# Designing a nanobody against a Rhodobacterales acyl carrier protein

The target is an acyl carrier protein from Rhodobacterales; the sequence shown may be one domain of it. Proteins of this family carry growing acyl chains on a cofactor attached to a conserved serine.

Target: MSSIATITTSIAKVRSDLDPEWLEPDTRMRADLGLTSIDLLNVLALVTQSIGKKIMYEPLLLPEGKPRAELTIGELAAFVDDNLDAAEPDVVAM

The binder is a nanobody, numbered here sequentially along the chain rather than by an antibody scheme.

Starting design: DVQLQESGGGLVQAGGSLRLSCAASGSLSVFYAWGWWRQAPGKEREFVARITDKGEIELADSVKGRFTISIDSAENTLALQMNRLKPEDTAVYYCFAFRRKMYWGQGTQVTVSS

Folding the sequences together gives this model.
Amino acid sequence: MSSIATITTSIAKVRSDLDPEWLEPDTRMRADLGLTSIDLLNVLALVTQSIGKKIMYEPLLLPEGKPRAELTIGELAAFVDDNLDAAEPDVVAM
Amino acid sequence: DVQLQESGGGLVQAGGSLRLSCAASGSLSVFYAWGWWRQAPGKEREFVARITDKGEIELADSVKGRFTISIDSAENTLALQMNRLKPEDTAVYYCFAFRRKMYWGQGTQVTVSS
């Protein structure tokens, strides 16, 4: 399952009024869907659970230490993919 | 931008009925889905009912068997029939429509007295 598909499925689990098929990479989570901060945190938890890998979302949510005004599905997907493709904090972190 | 306006709210005794309507400034037929959310004082908003452009209906468990959602393309209105109302149904009811983004109504107060 692609990161886009994982994310859209997770959104629909938090928001039962939405169908994953209606959601696109340029869909804005706050402006288009009305997701609250709590909704977003729940979506991120579901994505992490579905992927089975711990992802540090702070760089995405607090760029340069400041809260983002908006997040698209595509931006979240790109961040997730980068964290799946990046060298694990592996042997060096150990 | 489409504007949505609810009507039909008010005060009703427990066990009674109300019918909410939602009118749009443009055609409702352009949307993928239409529905209702509600919010009681001090509570988080709660999904009530949704119908899709394919006719698929979803109702919250708390209203199944009591509420019916419908759309009338000839009158360009979305409706929520609410029967056997309970004090717990007291809330501001918001209609919504979705295509690429959510469009919300301004809300209508429903108050169910015991």
């Amino acid at each position: 399952m692609s990161s886009i598909a994982t994310i859209t499925t997770s959104i629909a689990k938090v928001r039962s009024d939405l169908d994953p098929e209606w959601l696109e990479p340029d869909t804005r989570m706050r402006a288009d869907l009305g997701l609250t901060s709590i909704d977003l945190l729940n979506v991120l938890a579901l994505v992490t659970q579905s992927i089975g890998k711990k992802i540090m979302y702070e760089p995405l949510l607090l760029p340069e230490g400041k809260p983002r005004a908006e997040l698209t599905i595509g931006e979240l997907a790109a961040f997730v993919d980068d964290n799946l493709d990046a060298a694990e904090p592996d042997v060096v972190a150990m | 931008d489409v504007q949505l306006q609810e009507s039909g709210g008010g005060l009703v005794q427990a066990g009674g009925s109300l019918r909410l309507s939602c009118a749009a400034s443009g055609s409702l037929s352009v949307f993928y889905a239409w529905g209702w959310w509600r919010q009681a004082p001090g509570k988080e908003r709660e999904f009530v009912a949704r119908i899709t452009d394919k006719g698929e209906i979803e109702l919250a468990d708390s209203v199944k068997g009591r509420f019916t959602i419908s759309i009338d393309s000839a009158e360009n209105t979305l409706a929520l029939q609410m029967n056997r109302l309970k004090p717990e149904d007291t809330a501001v009811y918001y209609c919504f429509a979705f295509r690429r983004k959510m469009y919300w109504g301004q809300g209508t107060q429903v108050t169910v007295s015991s």

Both the interfaces and the outcomes below are computed, not measured: models generated the complexes, and changes in binding were predicted by scoring them.

In the modelled complex, the nanobody sat on a target surface that mixes acidic and greasy residues. The greasy part was L18, W22 and L33, and F98 in CDR3 packed against all of them. Y32 and A33 in CDR1 and T52 in CDR2 also leaned on W22. Around this lay the target's acids. D17 was met by W37 (which also hydrogen-bonded to it), F47, R50 and F96. R100 formed salt bridges with E24 and D26, and K101 packed on D32. M102 packed on L33, while its backbone hydrogen-bonded to the backbone of D32. Framework residue R45 hydrogen-bonded to the backbone of the target's G34, but lay close to R15, which has the same charge.

Each step below changed the best design so far, and was compared with it.

## 1. Y32E/F98N

This step paired two mutations. In CDR1, Y32 had packed on the target's W22; in CDR3, F98 had packed on L18, W22 and L33. Glutamate and asparagine replaced these aromatic rings with a charged and a polar side chain.

The double mutant was predicted to bind more weakly, so the starting design remained the best so far. The model did not place either new residue reliably, so no new contacts can be read. Losing two rings from a greasy surface probably hurt, and E32 also brought negative charge to an acidic region. The shares of the two mutations cannot be separated.

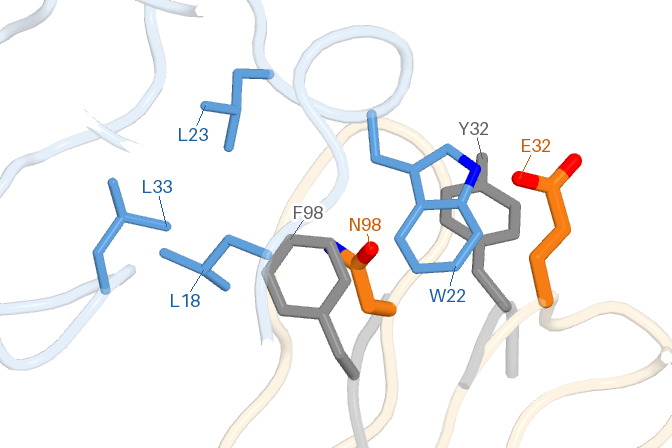
Close-up of Y32E/F98N with the old side chains in gray, the new ones in orange and the target's L18, W22, L23 and L33 in blue. Throughout, dashed lines are the polar contacts of just the one model drawn; the discussion ignores those that don't recur across predictions.

## 2. R100K

R100, in CDR3, formed salt bridges with the target's E24 and D26. The mutation to lysine kept the positive charge on a different side chain.

Predicted binding was about the same, and the best design so far was left unchanged. K100 kept the salt bridge with E24 but not the one with D26. A likely reading is that positive charge near these acids mattered more than the exact group carrying it.

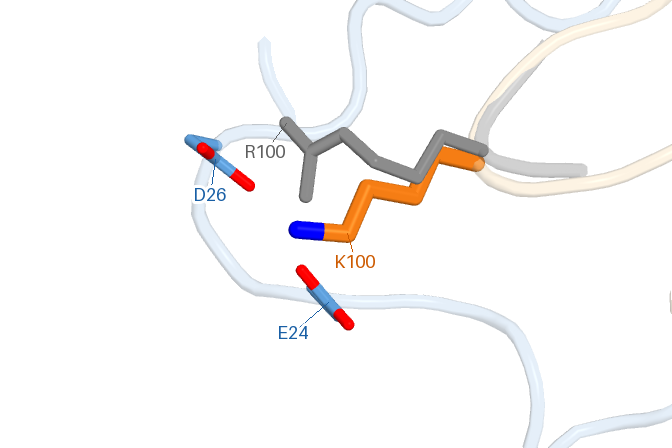
Close-up of R100K beside the target's E24 and D26.

## 3. M102A

M102, late in CDR3, packed its side chain on the target's L33, and its backbone hydrogen-bonded to the backbone of D32. Alanine removed most of the side chain.

The mutant was expected to bind more weakly and was not carried forward. Its interface was not modelled with confidence, so the fate of the backbone bond is unknown. The simplest inference is that alanine was too small to replace the greasy contact with L33.

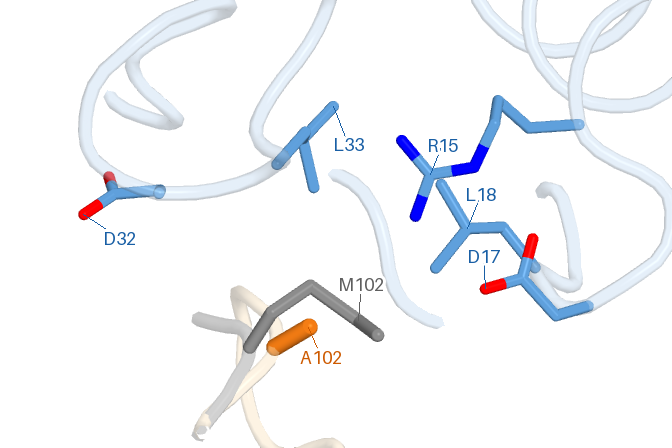
Close-up of M102A near the target's R15, D17, L18, D32 and L33.

## 4. K54P

K54, in CDR2, made only a slight contact with the target's E21. Proline took away the positive charge and put a rigid residue into the loop.

Binding was predicted to weaken, and the best design so far stood. The model gave no dependable position for P54. Loss of a positive charge near an acid may have contributed, as may a stiffer loop; the contacts cannot tell these apart.

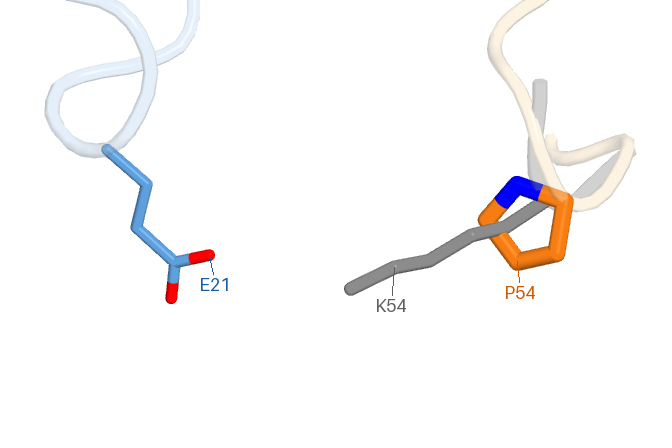
Close-up of K54P beside the target's E21.

## 5. F96I/F98A

Both mutations were in CDR3. F96 packed on the target's D17, and F98 on L18, W22 and L33. Isoleucine kept some greasy bulk at 96, while alanine left very little at 98.

The pair was predicted to bind more weakly, so neither mutation was kept. The new contacts could not be read with any confidence. Lost aromatic surface is the probable cause, but the result does not say which position cost more.

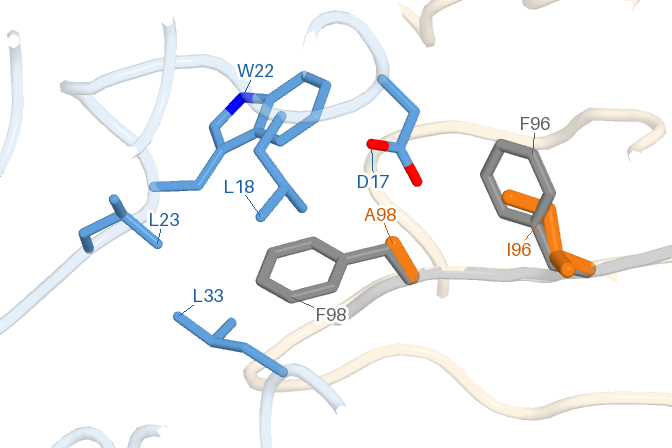
Close-up of F96I/F98A near the target's D17, L18, W22, L23 and L33.

## 6. A33L/R100Y

A33, in CDR1, packed on the target's W22, and R100, in CDR3, held its salt bridges with E24 and D26. The step placed a larger leucine at 33 and an uncharged tyrosine at 100.

This combination was also predicted to bind more weakly, and the best design so far did not change. Neither new side chain was positioned reliably. Tyrosine cannot form the salt bridges, and leucine may have been too bulky beside W22, but with both changed at once the blame stays shared.

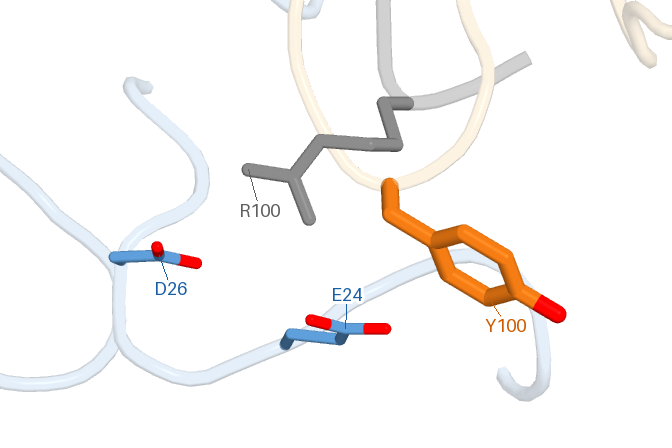
Close-up of the R100Y part of A33L/R100Y, with the target's E24 and D26.

## 7. Y32R/T52V

Y32 in CDR1 and T52 in CDR2 both packed on the target's W22. Arginine exchanged an aromatic ring for a long charged chain, and valine exchanged threonine's hydroxyl for a methyl group, at nearly the same size.

The double mutant was predicted to bind more weakly and was dropped. The model offered no trustworthy view of its contacts with W22. Since T52V is the milder change, the loss of the ring at 32 is a reasonable suspect, though not one this step isolates.

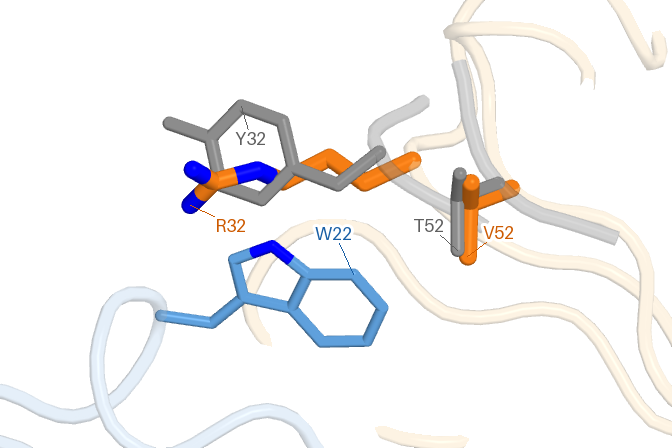
Close-up of Y32R/T52V around the target's W22.

## 8. R50N

R50, in CDR2, packed on the target's D17. Asparagine is shorter and polar, but carries no charge.

The mutant was expected to bind more weakly, and the best design so far kept its arginine. Where N50 settled is uncertain in the model. The likely cost was the loss of positive charge, and of reach, next to an acid.

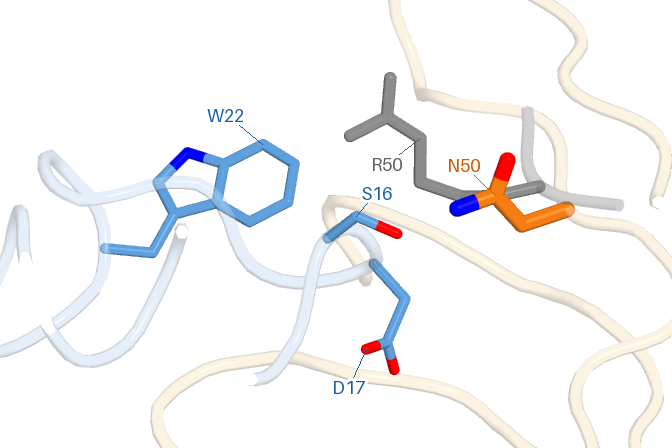
Close-up of R50N near the target's S16, D17 and W22.

## 9. F98K

Here F98 was changed alone. Its ring packed on the target's L18, W22 and L33; lysine offered a long, flexible chain ending in a positive charge.

The mutant was predicted to bind more weakly, and F98 stayed. No contacts for K98 could be assigned with confidence. Although the target has many acids, the surface under residue 98 is greasy, so a charged side chain was probably a poor match there.

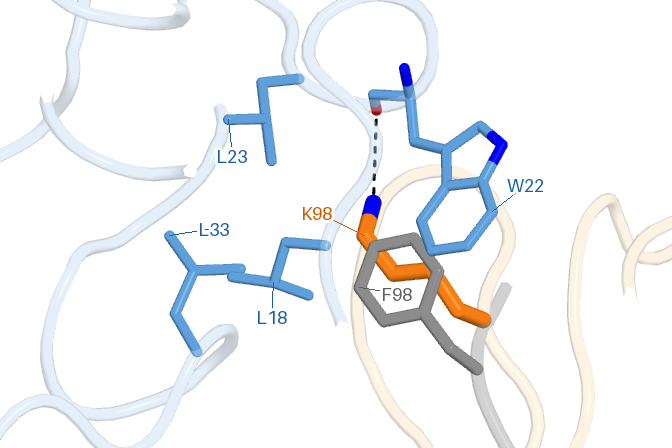
Close-up of F98K near the target's L18, W22, L23 and L33.

## 10. F96V

F96, in CDR3, packed on the target's D17. Valine kept a greasy character but was much smaller and had no ring.

This mutation, too, was predicted to weaken binding, and it was not adopted. The variant's placement was too uncertain to describe. The result suggests that the size or aromaticity of F96 counted, even though its listed neighbor is an acid.

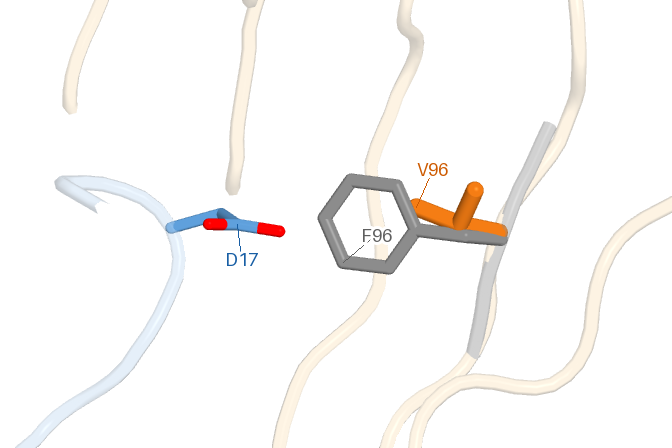
Close-up of F96V beside the target's D17.

## 11. F98M

F98, still packed on the target's L18, W22 and L33, was changed to methionine, which is greasy, long and flexible but not aromatic.

The mutant was predicted to bind more weakly, so the phenylalanine was retained. M98 had no reliably modelled contacts. Because methionine is greasy and fairly large, the flat, rigid ring itself may have been what suited this patch.

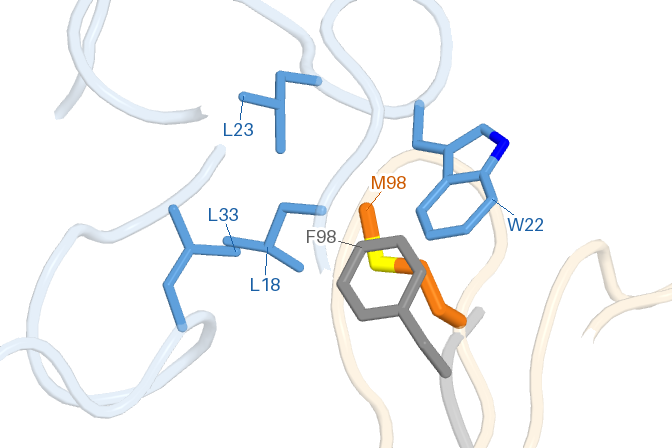
Close-up of F98M near the target's L18, W22, L23 and L33.

## 12. Y32H/R100K

Y32 packed on the target's W22, and R100 formed salt bridges with E24 and D26. Histidine kept a smaller aromatic ring at 32, while lysine kept the positive charge at 100.

The pair was predicted to bind more tightly, and both mutations were carried forward in a new best design. H32 still packed on W22, while K100 now made only faint contact with T27 and D32. R100K alone had changed little, so the gain points to Y32H, either by itself or in combination. Histidine may fit because it remains aromatic and is more polar in an acidic setting.

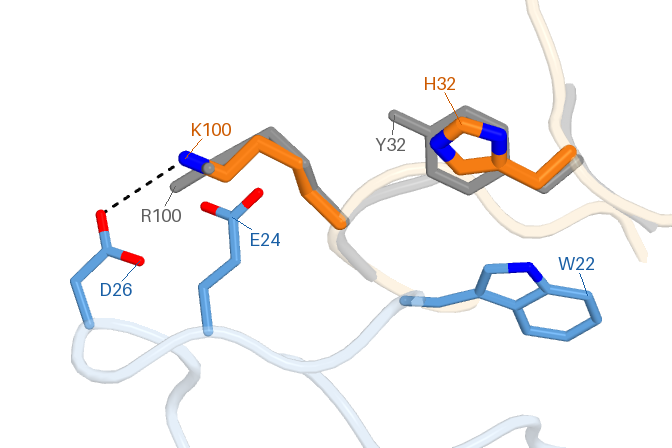
Close-up of Y32H/R100K near the target's W22, E24 and D26.

## 13. E58I

E58, in CDR2, had no steady contact with the target. Isoleucine replaced its negative charge with a greasy side chain.

The mutant was predicted to bind more tightly and became the best design so far. I58 only grazed the target's S16, which is little to account for the gain. Removing a negative charge that faced an acid-rich target is a plausible part of the explanation.

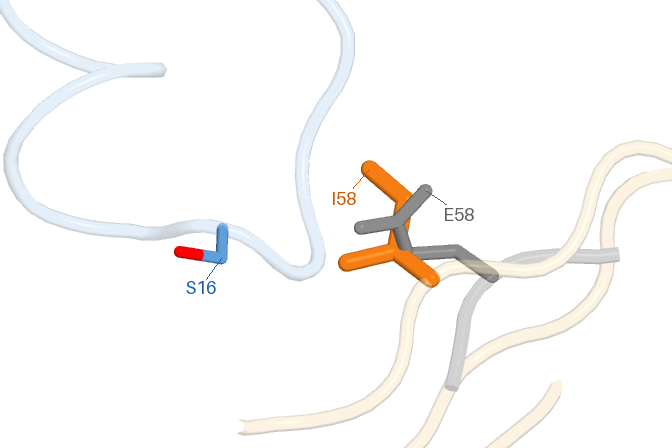
Close-up of E58I beside the target's S16.

## 14. R50L

R50 again packed on the target's D17. Leucine kept some bulk but had neither charge nor polarity.

The mutant was predicted to bind much more weakly, and the arginine was kept. L50 still packed on D17, so contact alone did not preserve the predicted binding. Together with R50N, this suggests that the positive charge opposite D17 was the valuable feature.

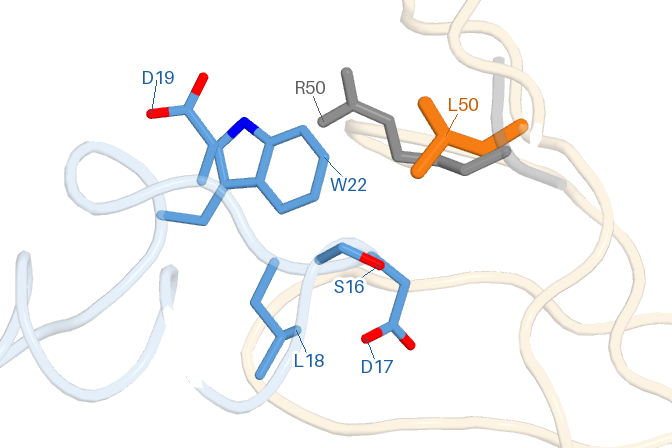
Close-up of R50L near the target's S16, D17, L18, D19 and W22.

## 15. M102F

M102 packed on the target's L33, with its backbone bonded to the backbone of D32. Phenylalanine offered a larger, aromatic side chain.

The mutant was predicted to bind more weakly, and M102 remained. Yet F102 kept the backbone bond and packed on R15 and L18 as well as L33. Elsewhere, R45 lost its hydrogen bond to the backbone of G34 and its closeness to R15. The added contacts do not explain the result; a bulkier ring may have fitted at some cost to its surroundings.

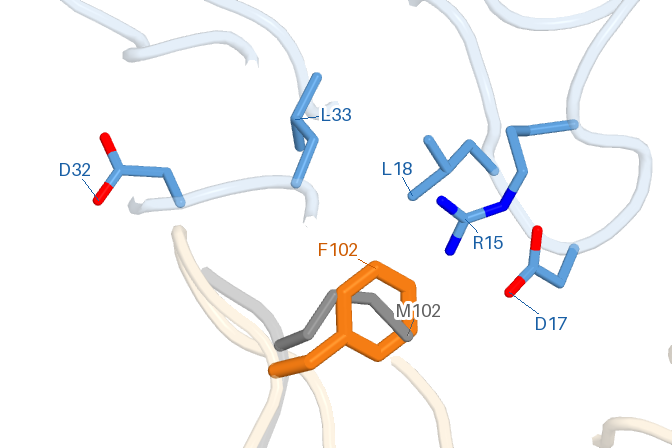
Close-up of M102F near the target's R15, D17, L18, D32 and L33.

## 16. K54Y

K54, in CDR2, touched the target's E21 only lightly. Tyrosine could still form hydrogen bonds, but had no positive charge.

The mutant was predicted to bind more weakly, so the lysine stayed in the best design so far. Y54 gained a hydrogen bond to D19, which evidently did not compensate. As with K54P, the lost positive charge among the target's acids is a reasonable explanation.

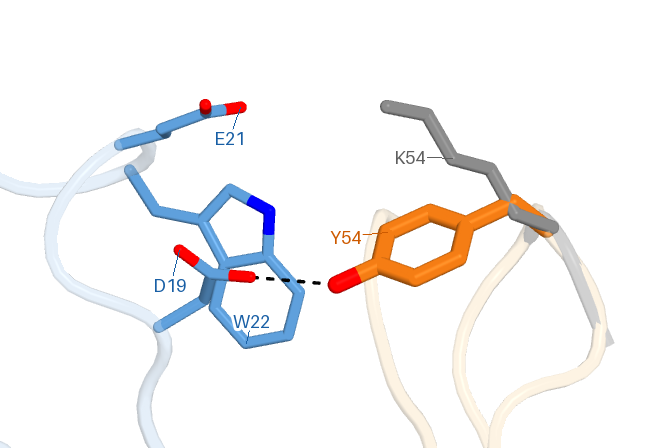
Close-up of K54Y near the target's D19, E21 and W22.

## 17. A33G

A33, in CDR1, packed on the target's W22. Glycine removed its methyl group, leaving no side chain.

The mutant was predicted to bind more tightly and was carried forward as the best design so far. G33 barely met W22, but K54 now formed a salt bridge with E21. R45 lost its bond to the backbone of G34 and its proximity to R15, as it had in M102F, so that loss does not always go with a worse prediction. The new salt bridge may account for some of the gain.

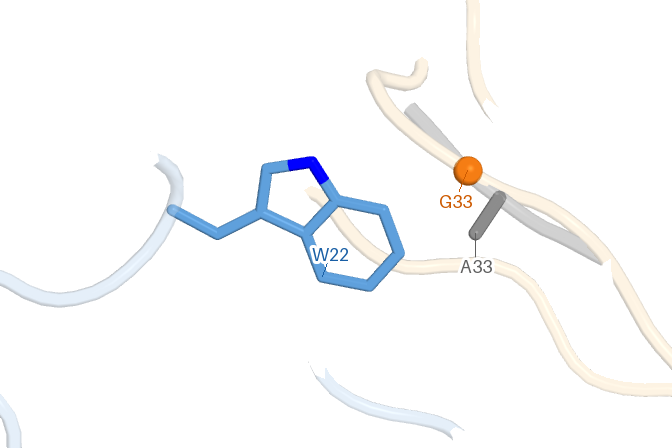
Close-up of A33G beside the target's W22.

## 18. F98I

F98 packed on the target's L18, W22 and L33. Isoleucine was greasy too, but branched and without a ring.

Predicted binding fell sharply, and the best design so far was unchanged. I98 still packed on W22 but no longer on L18 or L33, and framework residue F47 lost its packing on S16. Greasiness alone apparently could not replace the aromatic ring's broad contact.

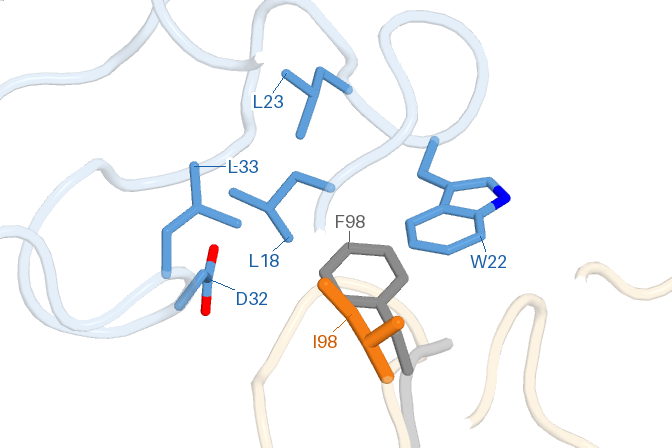
Close-up of F98I near the target's L18, W22, L23, D32 and L33.

## 19. F98L

The same ring at 98, with the same target neighbors, was replaced by leucine, another greasy side chain without aromaticity.

The mutant was predicted to bind far more weakly and was not kept. Its contacts were not modelled reliably. The outcome fits the pattern of the other replacements at 98: none of them, whether small, polar, charged or greasy, stood in for phenylalanine.

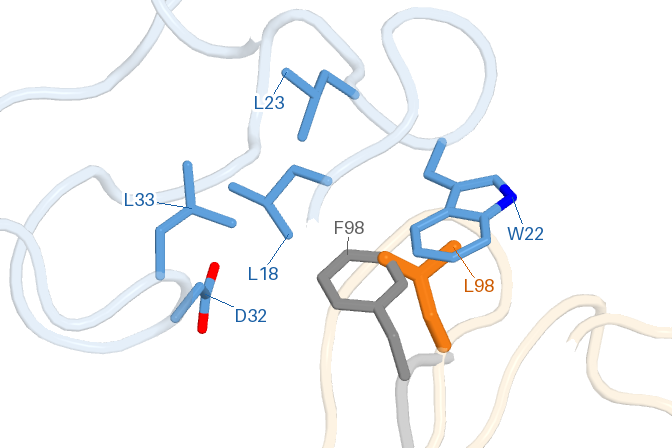
Close-up of F98L near the target's L18, W22, L23, D32 and L33.

## The final design

The overall best was the design from step 17, which carried Y32H, A33G, E58I and R100K. It was predicted to bind far more tightly than the starting design, with moderate confidence in its modelled interface.

Final design: DVQLQESGGGLVQAGGSLRLSCAASGSLSVFHGWGWWRQAPGKEREFVARITDKGEIILADSVKGRFTISIDSAENTLALQMNRLKPEDTAVYYCFAFRKKMYWGQGTQVTVSS

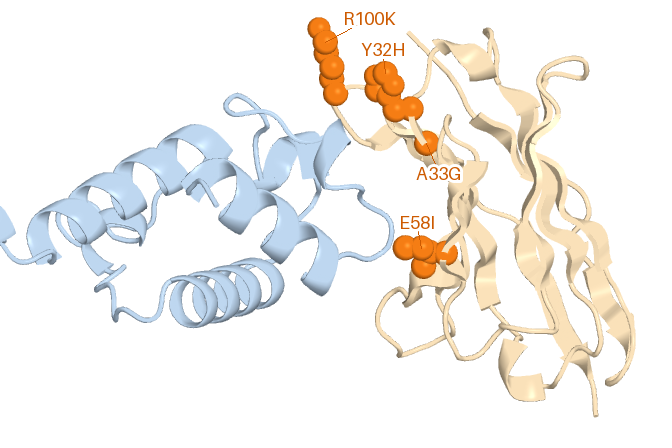
The whole final complex, with the target in pale blue, the binder in pale orange and the side chains that differ from the start as orange spheres.

## What this target wants from a binder

The predictions favor an aromatic anchor in CDR3 over the target's L18, W22 and L33. F98 filled that role, and every replacement tried was predicted to be worse, including the greasy M, I and L, though N and A were tested only in pairs. F96, near D17, also seems to need its bulky ring: valine alone was predicted to be worse, as was a pair containing isoleucine. At 102, methionine was favored over both the smaller alanine and the larger phenylalanine.

Around that anchor, the predictions favor positive charge facing the target's acids. R50 beside D17 was favored over asparagine and leucine, and K54 near E21 over proline and tyrosine. Position 100 tolerated either arginine or lysine; tyrosine appeared there only in a pair with a worse prediction, so its own effect is unknown.

Against W22, CDR1 seems to want a modest aromatic residue at 32 and very little at 33. Histidine at 32 came with a predicted gain, while glutamate and arginine came with predicted losses, but always alongside a second mutation. Glycine at 33 was favored on its own; leucine was tested only in a pair. T52V was also never tested alone.

The predictions advise against negative charge facing this acidic surface without a partner. Replacing E58 with isoleucine was predicted to help, although contacts explain little of that. E56 still sits close to the target's D19, which has the same charge, and it was never varied, so it is a natural position to test. W37, F47 and K101 also touch the target in the final model, but their importance remains untested.

Finally, more contacts did not guarantee a better prediction. M102F gained packing and K54Y gained a hydrogen bond, yet both were predicted to bind more weakly. The character of a contact, and what it displaces, deserves as much attention as its presence.